# Side-chain swaps in a nanobody against a Scytonema SH3 domain-containing protein

The target was an SH3 domain-containing protein from an unclassified Scytonema.

Target sequence: MLGCPQYDTWYVFKNHVDIQPETSGSIAEVLVINAPSGLNVREQADTSARELGKIPNGSKVYVYGEGKDNDGLRWIQVKSNNWVASNGWVATEYLKILSVR

Starting nanobody: QVQLVESGGGLVQAGGSLRLSCAASGRTSSIYTTAWFRQAPGKEREFVAAVYRSGNTNYADSVKGRFTISRDNAKNTVFLQMNSLKPEDTAVYYCAASNSGFLAEGDSLYSYWGQGTQVTVSS

The structures and binding effects described here, however plausible, were computed rather than measured.

## The binder's CDR loops

Round 1 made E105R/L109P in CDR3 (residues are numbered sequentially along each chain). The starting design had no reliable pose on the target, so none of its residues had assignable contacts. Predicted affinity following the swaps turned out lower, and the variant could not be placed reliably either.

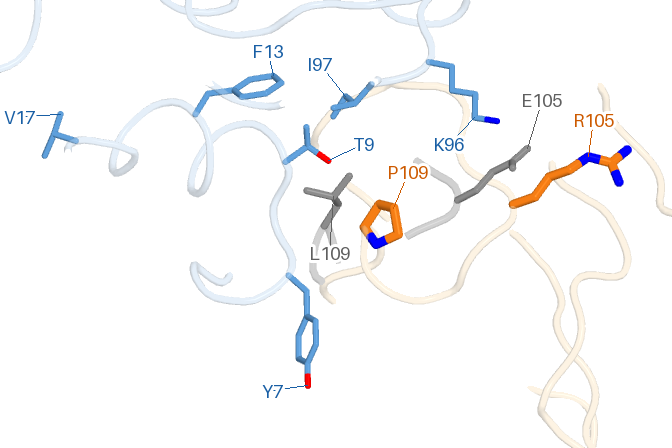
E105R/L109P near target Tyr7, Phe13, Lys96 and Ile97, with old side chains gray, new ones orange and target residues blue. Dashes in these pictures mark polar contacts in a single prediction; the text follows the consensus of the predictions, so the two can differ.

Round 2 put arginines into CDR2 and CDR3 of the starting design with N56R/G101R. Per the model, the pair probably lowered affinity. No dependable pose emerged to show why.

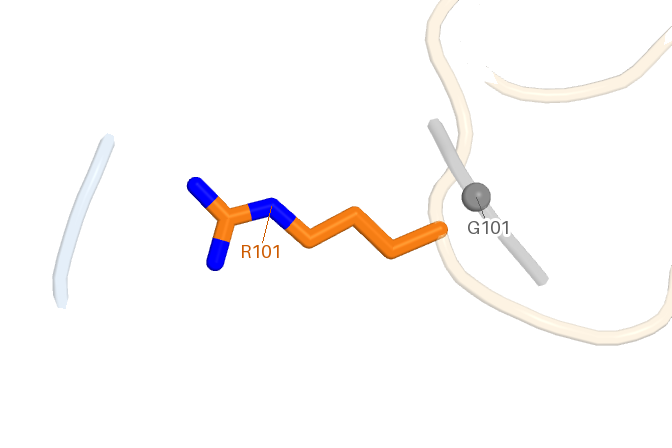
G101R, with the old binder laid onto the new pose and no target residue close enough to draw.

Round 3, S54Y/E105Q, added a ring to CDR2 and removed a charge from CDR3. The computed verdict was an impaired binder. Its position on the target remained uncertain.

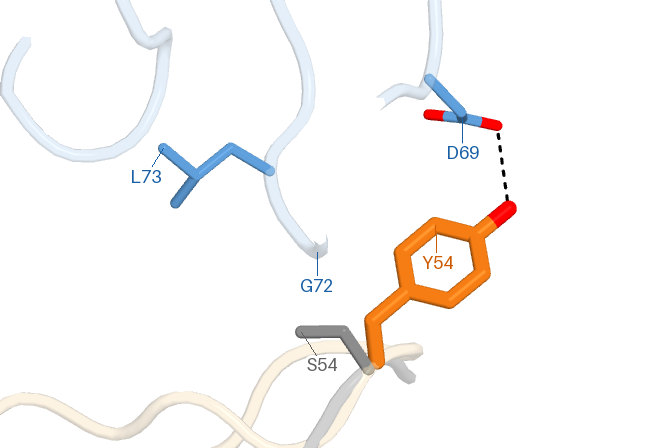
S54Y near target Asp69, Gly72 and Leu73, with the old binder laid onto the new pose.

Round 4, R53S/N56W, removed a positive charge and added a bulky aromatic, both in CDR2. Modelled affinity came out lower, with no trustworthy contacts to interpret.

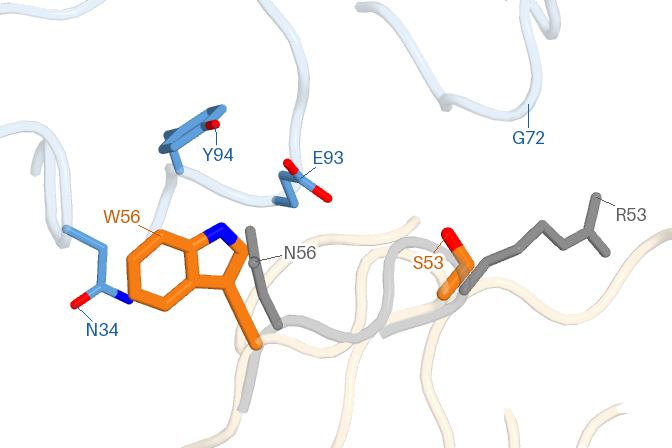
R53S/N56W near target Asn34, Gly72, Glu93 and Tyr94.

Round 5, N99F/L103P, placed a phenylalanine and a backbone-restricting proline in CDR3. According to the model, this probably weakened binding. The pose was again unresolved.

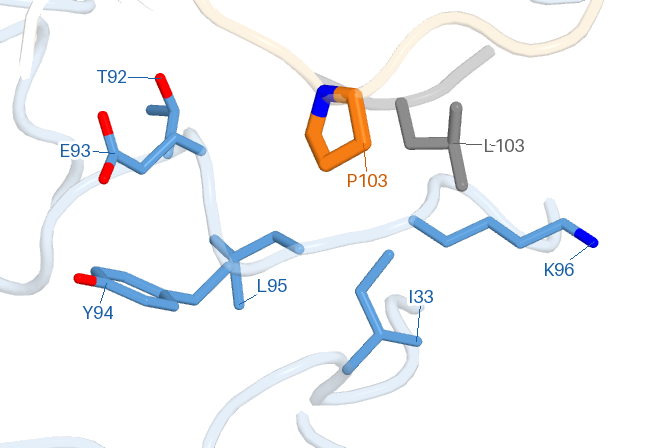
L103P near target Ile33 and Thr92 to Lys96.

Round 6, Y52R/L103N, exchanged a CDR2 ring for a charge and a CDR3 leucine for an amide. The variant was predicted to be a poorer binder. It too lacked a settled pose, and the starting design remained the current lead.

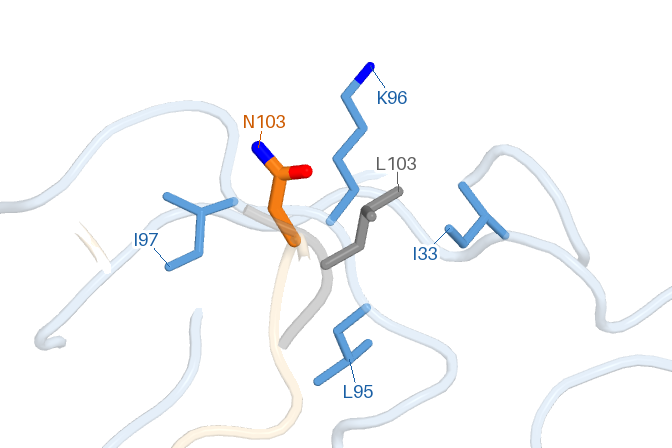
L103N near target Ile33, Leu95, Lys96 and Ile97.

Round 7, T34M/L109D, put methionine in CDR1 and an acid in CDR3. Predicted affinity turned out far higher, and the variant became the current lead. The binder now had a defined pose, yet neither Met34 nor Asp109 touched the target consistently. An indirect effect on loop shape was possible, but the contacts did not explain the gain, and neither swap could be credited alone.

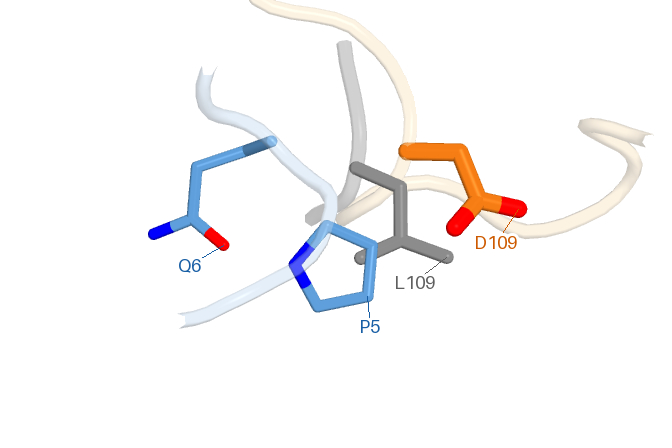
L109D near target Pro5 and Gln6, with the old binder laid onto the new pose.

## CDR3 and the target's Thr92–Ile97 stretch

Round 8 made N99D/L103I. The backbone of binder Asn99 had hydrogen-bonded to target Arg74, while Leu103 had rested on target Ile33 and shared a backbone hydrogen bond with Leu95. Per the model, the swaps probably boosted affinity, and both were carried forward. The pose shifted with both bonds intact, and Ile103 contacted target Glu93, Tyr94, Leu95 and Lys96 as well as Ile33. Beta-branched isoleucine may have suited the strand-like pairing, and aspartate the positive charge of Arg74, although their effects were not separated.

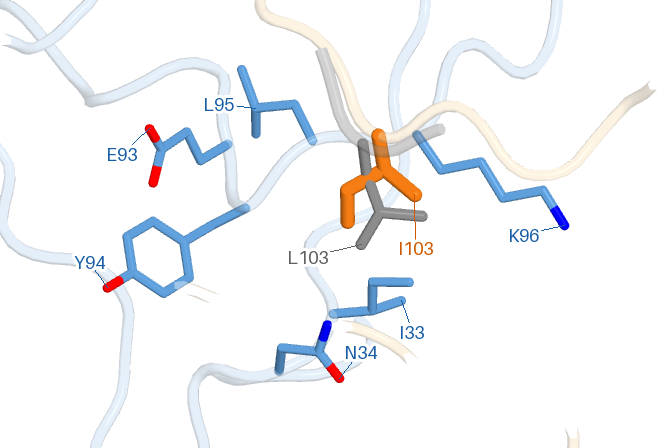
L103I near target Ile33, Asn34 and Glu93 to Lys96.

Round 9 made N56S/F102P. Binder Asn56 had grazed target Glu93 and Tyr94, and Phe102 had lain against target Thr92, Leu95 and Ile97. The computed verdict was a severely impaired binder. No reliable pose remained, perhaps because proline covered less of this largely nonpolar patch and constrained the loop, though Ser56 may have contributed.

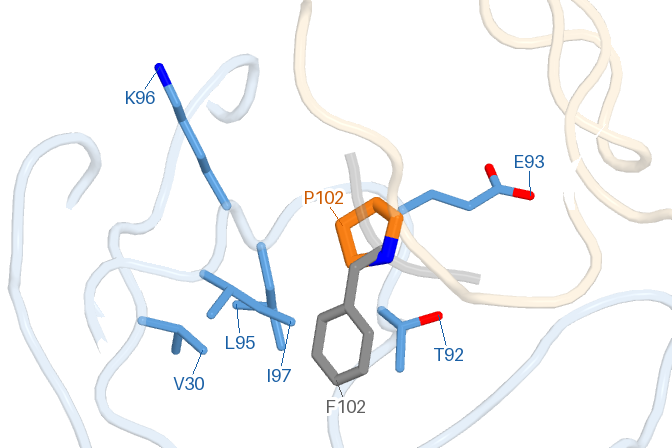
F102P near target Val30, Thr92, Leu95 and Ile97, with the variant laid onto the earlier pose.

## The binder's aromatic residues and their neighbours

Round 10 made Y32G/T57S. Binder Tyr32, in CDR1, had leaned on target Leu73, Arg74 and Glu93, hydrogen-bonding to Glu93 and the Arg74 backbone. Binder Thr57 had only brushed target Asn34. Expected affinity following the swaps was far lower. The pose became uncertain, plausibly because glycine offered neither the ring nor the hydroxyl of tyrosine.

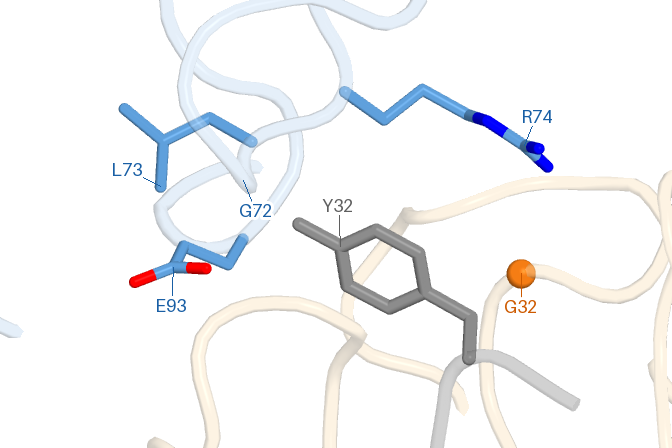
Y32G near target Gly72, Leu73, Arg74 and Glu93.

Round 11, Y32M/R53Y, replaced the same tyrosine along with binder Arg53, which had formed a salt bridge with target Asp69 while lying near the like-charged Arg74. The model indicated that affinity probably fell sharply. Met32 touched only target Arg74, and Tyr53 met Gly72. Binder Asn56 gained packing against target Glu93, and the Ser100 backbone bonded to Arg74, but these apparently did not offset the lost hydrogen bonds and salt bridge.

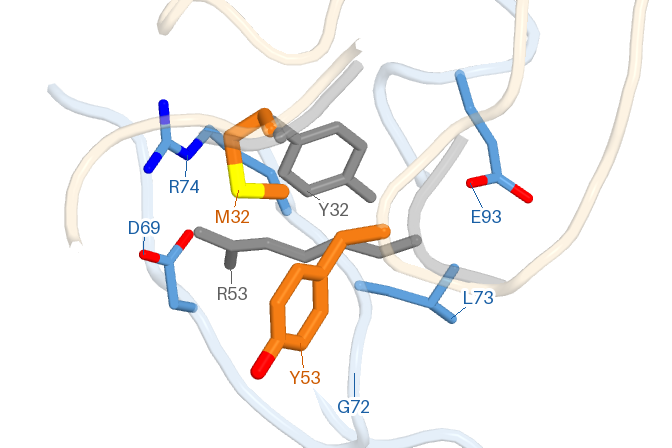
Y32M/R53Y near target Asp69, Gly72, Leu73, Arg74 and Glu93.

Round 12 made Y52F/S100F. Binder Tyr52 had rested against target Glu93, and Ser100 had scarcely reached target Arg74. The predicted verdict was an improved binder, which became the current lead. Phe52 kept the Glu93 contact, and Phe100 reached target Ile97. Binder Asn56 gained packing against Glu93, whereas Tyr32 lost it but kept its hydrogen bonds. Covering the nonpolar Ile97 was a likely benefit, though the swaps were not tested separately.

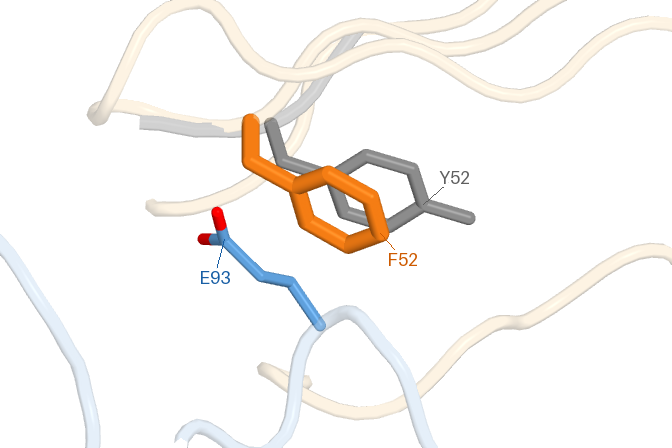
Y52F beside target Glu93.

Round 13 made Y32N/F102K, replacing the binder rings that lay on target Leu73 and Arg74 and on Thr92, Leu95 and Ile97, respectively. Modelled affinity turned out far lower. The binder could no longer be placed with confidence. A short amide and a charged chain were presumably poor substitutes for aromatic packing.

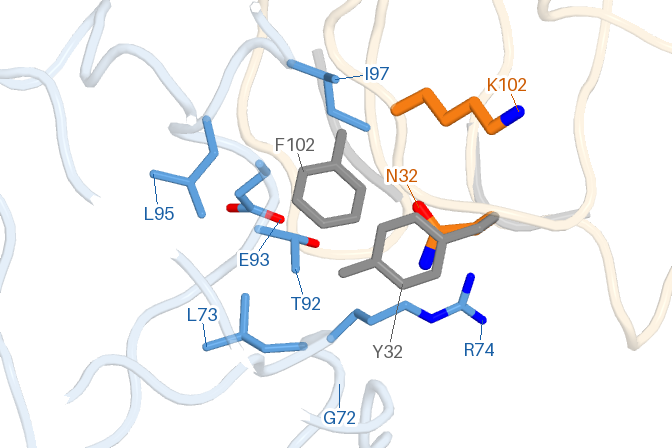
Y32N/F102K near target Leu73, Arg74, Leu95 and Ile97, with the variant laid onto the earlier pose.

Round 14 made F102I/I103L. Binder Phe102 had covered target Thr92, Leu95 and Ile97, and Ile103 had spanned target Ile33 and Glu93 to Lys96. Per the model, the pair probably reduced affinity greatly. In a shifted pose, Ile102 kept the old partners and added target Trp10 and Lys96. Leu103 packed only against Ile33 and Lys96, with backbone bonds to Leu95 and Ile97. Binder Glu105 gained packing against Lys96, while Tyr32 traded target Leu73 and the Arg74 backbone bond for Asp69. This suggested that side-chain shape mattered beyond hydrophobicity, perhaps by keeping CDR1 in position.

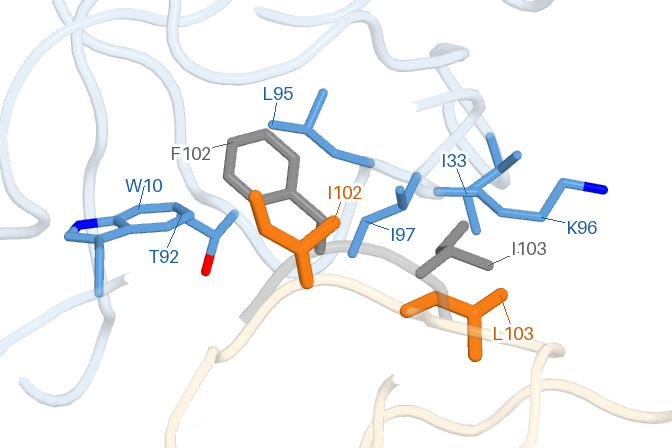
F102I/I103L near target Trp10, Ile33, Leu95 and Ile97, with the old binder laid onto the new pose.

Round 15 made S54F/F102L. Binder Ser54 had hydrogen-bonded to target Glu93, and Phe102 had occupied the same patch as before. The computed verdict was a much weaker binder. It had no dependable pose. Phenylalanine could not supply the serine's hydrogen bond, and leucine may have filled the patch less well, so either swap could have been responsible.

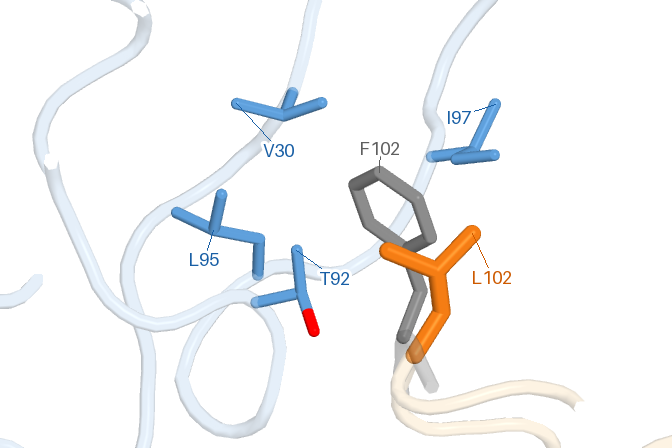
F102L near target Val30, Thr92, Leu95 and Ile97, with the variant laid onto the earlier pose.

## The surface around target Arg74

Round 16 made F100K/Y110F. Binder Phe100 had lain on target Ile97, whereas Tyr110 had no persistent target contact. Predicted affinity following the swaps was lower. Lys100 only skimmed target Arg74, and Phe110 found no steady partner. Binder Tyr32 lost contact with target Leu73, and Asp99 lost a salt bridge to Arg74 that was present in the current lead. Giving up nonpolar packing for a positive charge near Arg74 was the likely cost.

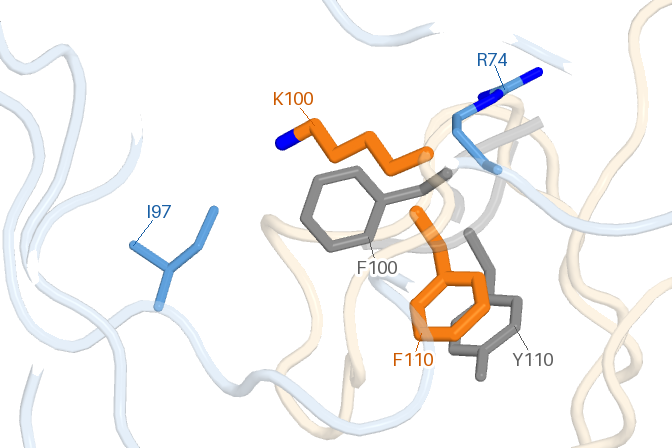
F100K/Y110F with target Arg74 and Ile97.

Round 17 made Y32K/I103Y. Binder Tyr32 had engaged target Leu73, Arg74 and Glu93, and Ile103 had fitted against target Ile33 and Glu93 to Lys96. According to the model, affinity probably dropped steeply. Lys32 formed a salt bridge with target Asp69 but sat near the positive Arg74. Tyr103 kept the Leu95 backbone bond while packing only against Ile33 and Lys96. The backbone of binder Phe100 gained a bond to Arg74, but the salt bridges from Asp99 to target Arg74 and from Glu105 to target Lys96 disappeared. Charge repulsion and an oversized ring may both have hurt.

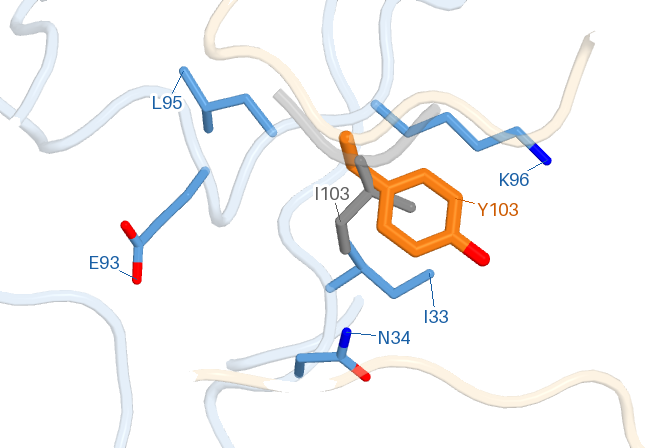
I103Y near target Ile33, Glu93, Leu95 and Lys96, with the old binder laid onto the new pose.

Round 18 made T57D/D99E. Binder Thr57 had lightly touched target Asn34, and Asp99 had held target Arg74 through a salt bridge and a backbone hydrogen bond. The predicted verdict was a greatly impaired binder. Glu99 kept the backbone bond and reached target Val12 but lacked the salt bridge, and Asp57 made no lasting contact. Binder Asn56 lost its packing against target Glu93, and Asn58 its hydrogen bond to Asn34. The longer acid may have overshot Arg74, while Asp57 may have unsettled CDR2.

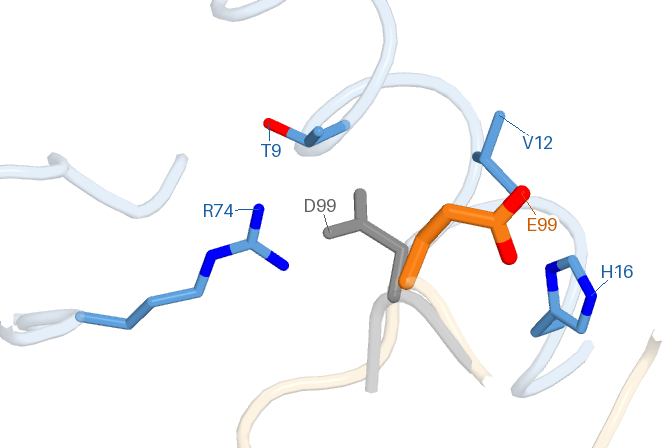
D99E near target Thr9, Val12, His16 and Arg74, with the old binder laid onto the new pose.

## The whole interface

The best design overall came from round 12. It carried T34M/Y52F/N99D/S100F/L103I/L109D, had a confidently modelled interface, and was predicted to bind far better than the starting nanobody.

Final sequence: QVQLVESGGGLVQAGGSLRLSCAASGRTSSIYTMAWFRQAPGKEREFVAAVFRSGNTNYADSVKGRFTISRDNAKNTVFLQMNSLKPEDTAVYYCAASDFGFIAEGDSDYSYWGQGTQVTVSS

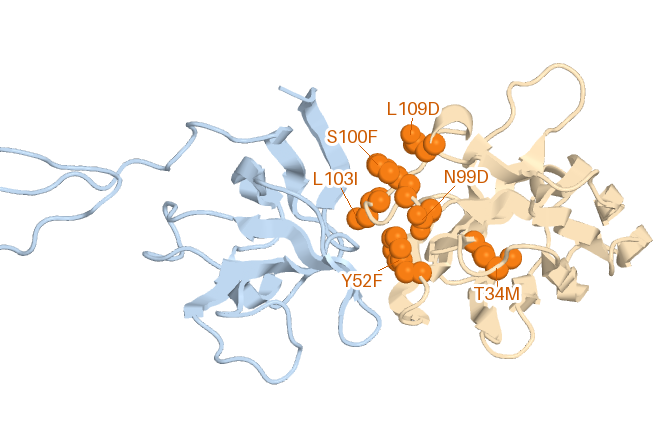
The final complex, with the target pale blue, the binder pale orange and side chains that differ from the start as orange spheres.

The predictions favored a CDR3 that paired its backbone with the target's Thr92–Ile97 stretch, through binder Gly101 and Ile103, and covered it with nonpolar side chains: phenylalanines at 100 and 102 and beta-branched isoleucine at 103. Acids flanked this core, with the short Asp99 meeting target Arg74 and Glu105 meeting target Lys96.

In CDR1 they favored tyrosine at 32, whose ring and hydroxyl engaged target Leu73, Arg74 and Glu93. In CDR2, the Phe52 ring and the small polar Ser54 and Asn56 surrounded target Glu93, while Asn58 bonded to target Asn34. Binder Met34 and Asp109 were favored as a pair despite making no steady contact.

The predictions disfavored every variant that replaced binder Tyr32 or Phe102, as well as those that added lysine near target Arg74, lengthened the acid at 99 or exchanged Ile103 for leucine or tyrosine. Each of these swaps came with a second one, so the preferences at single positions remained inferences.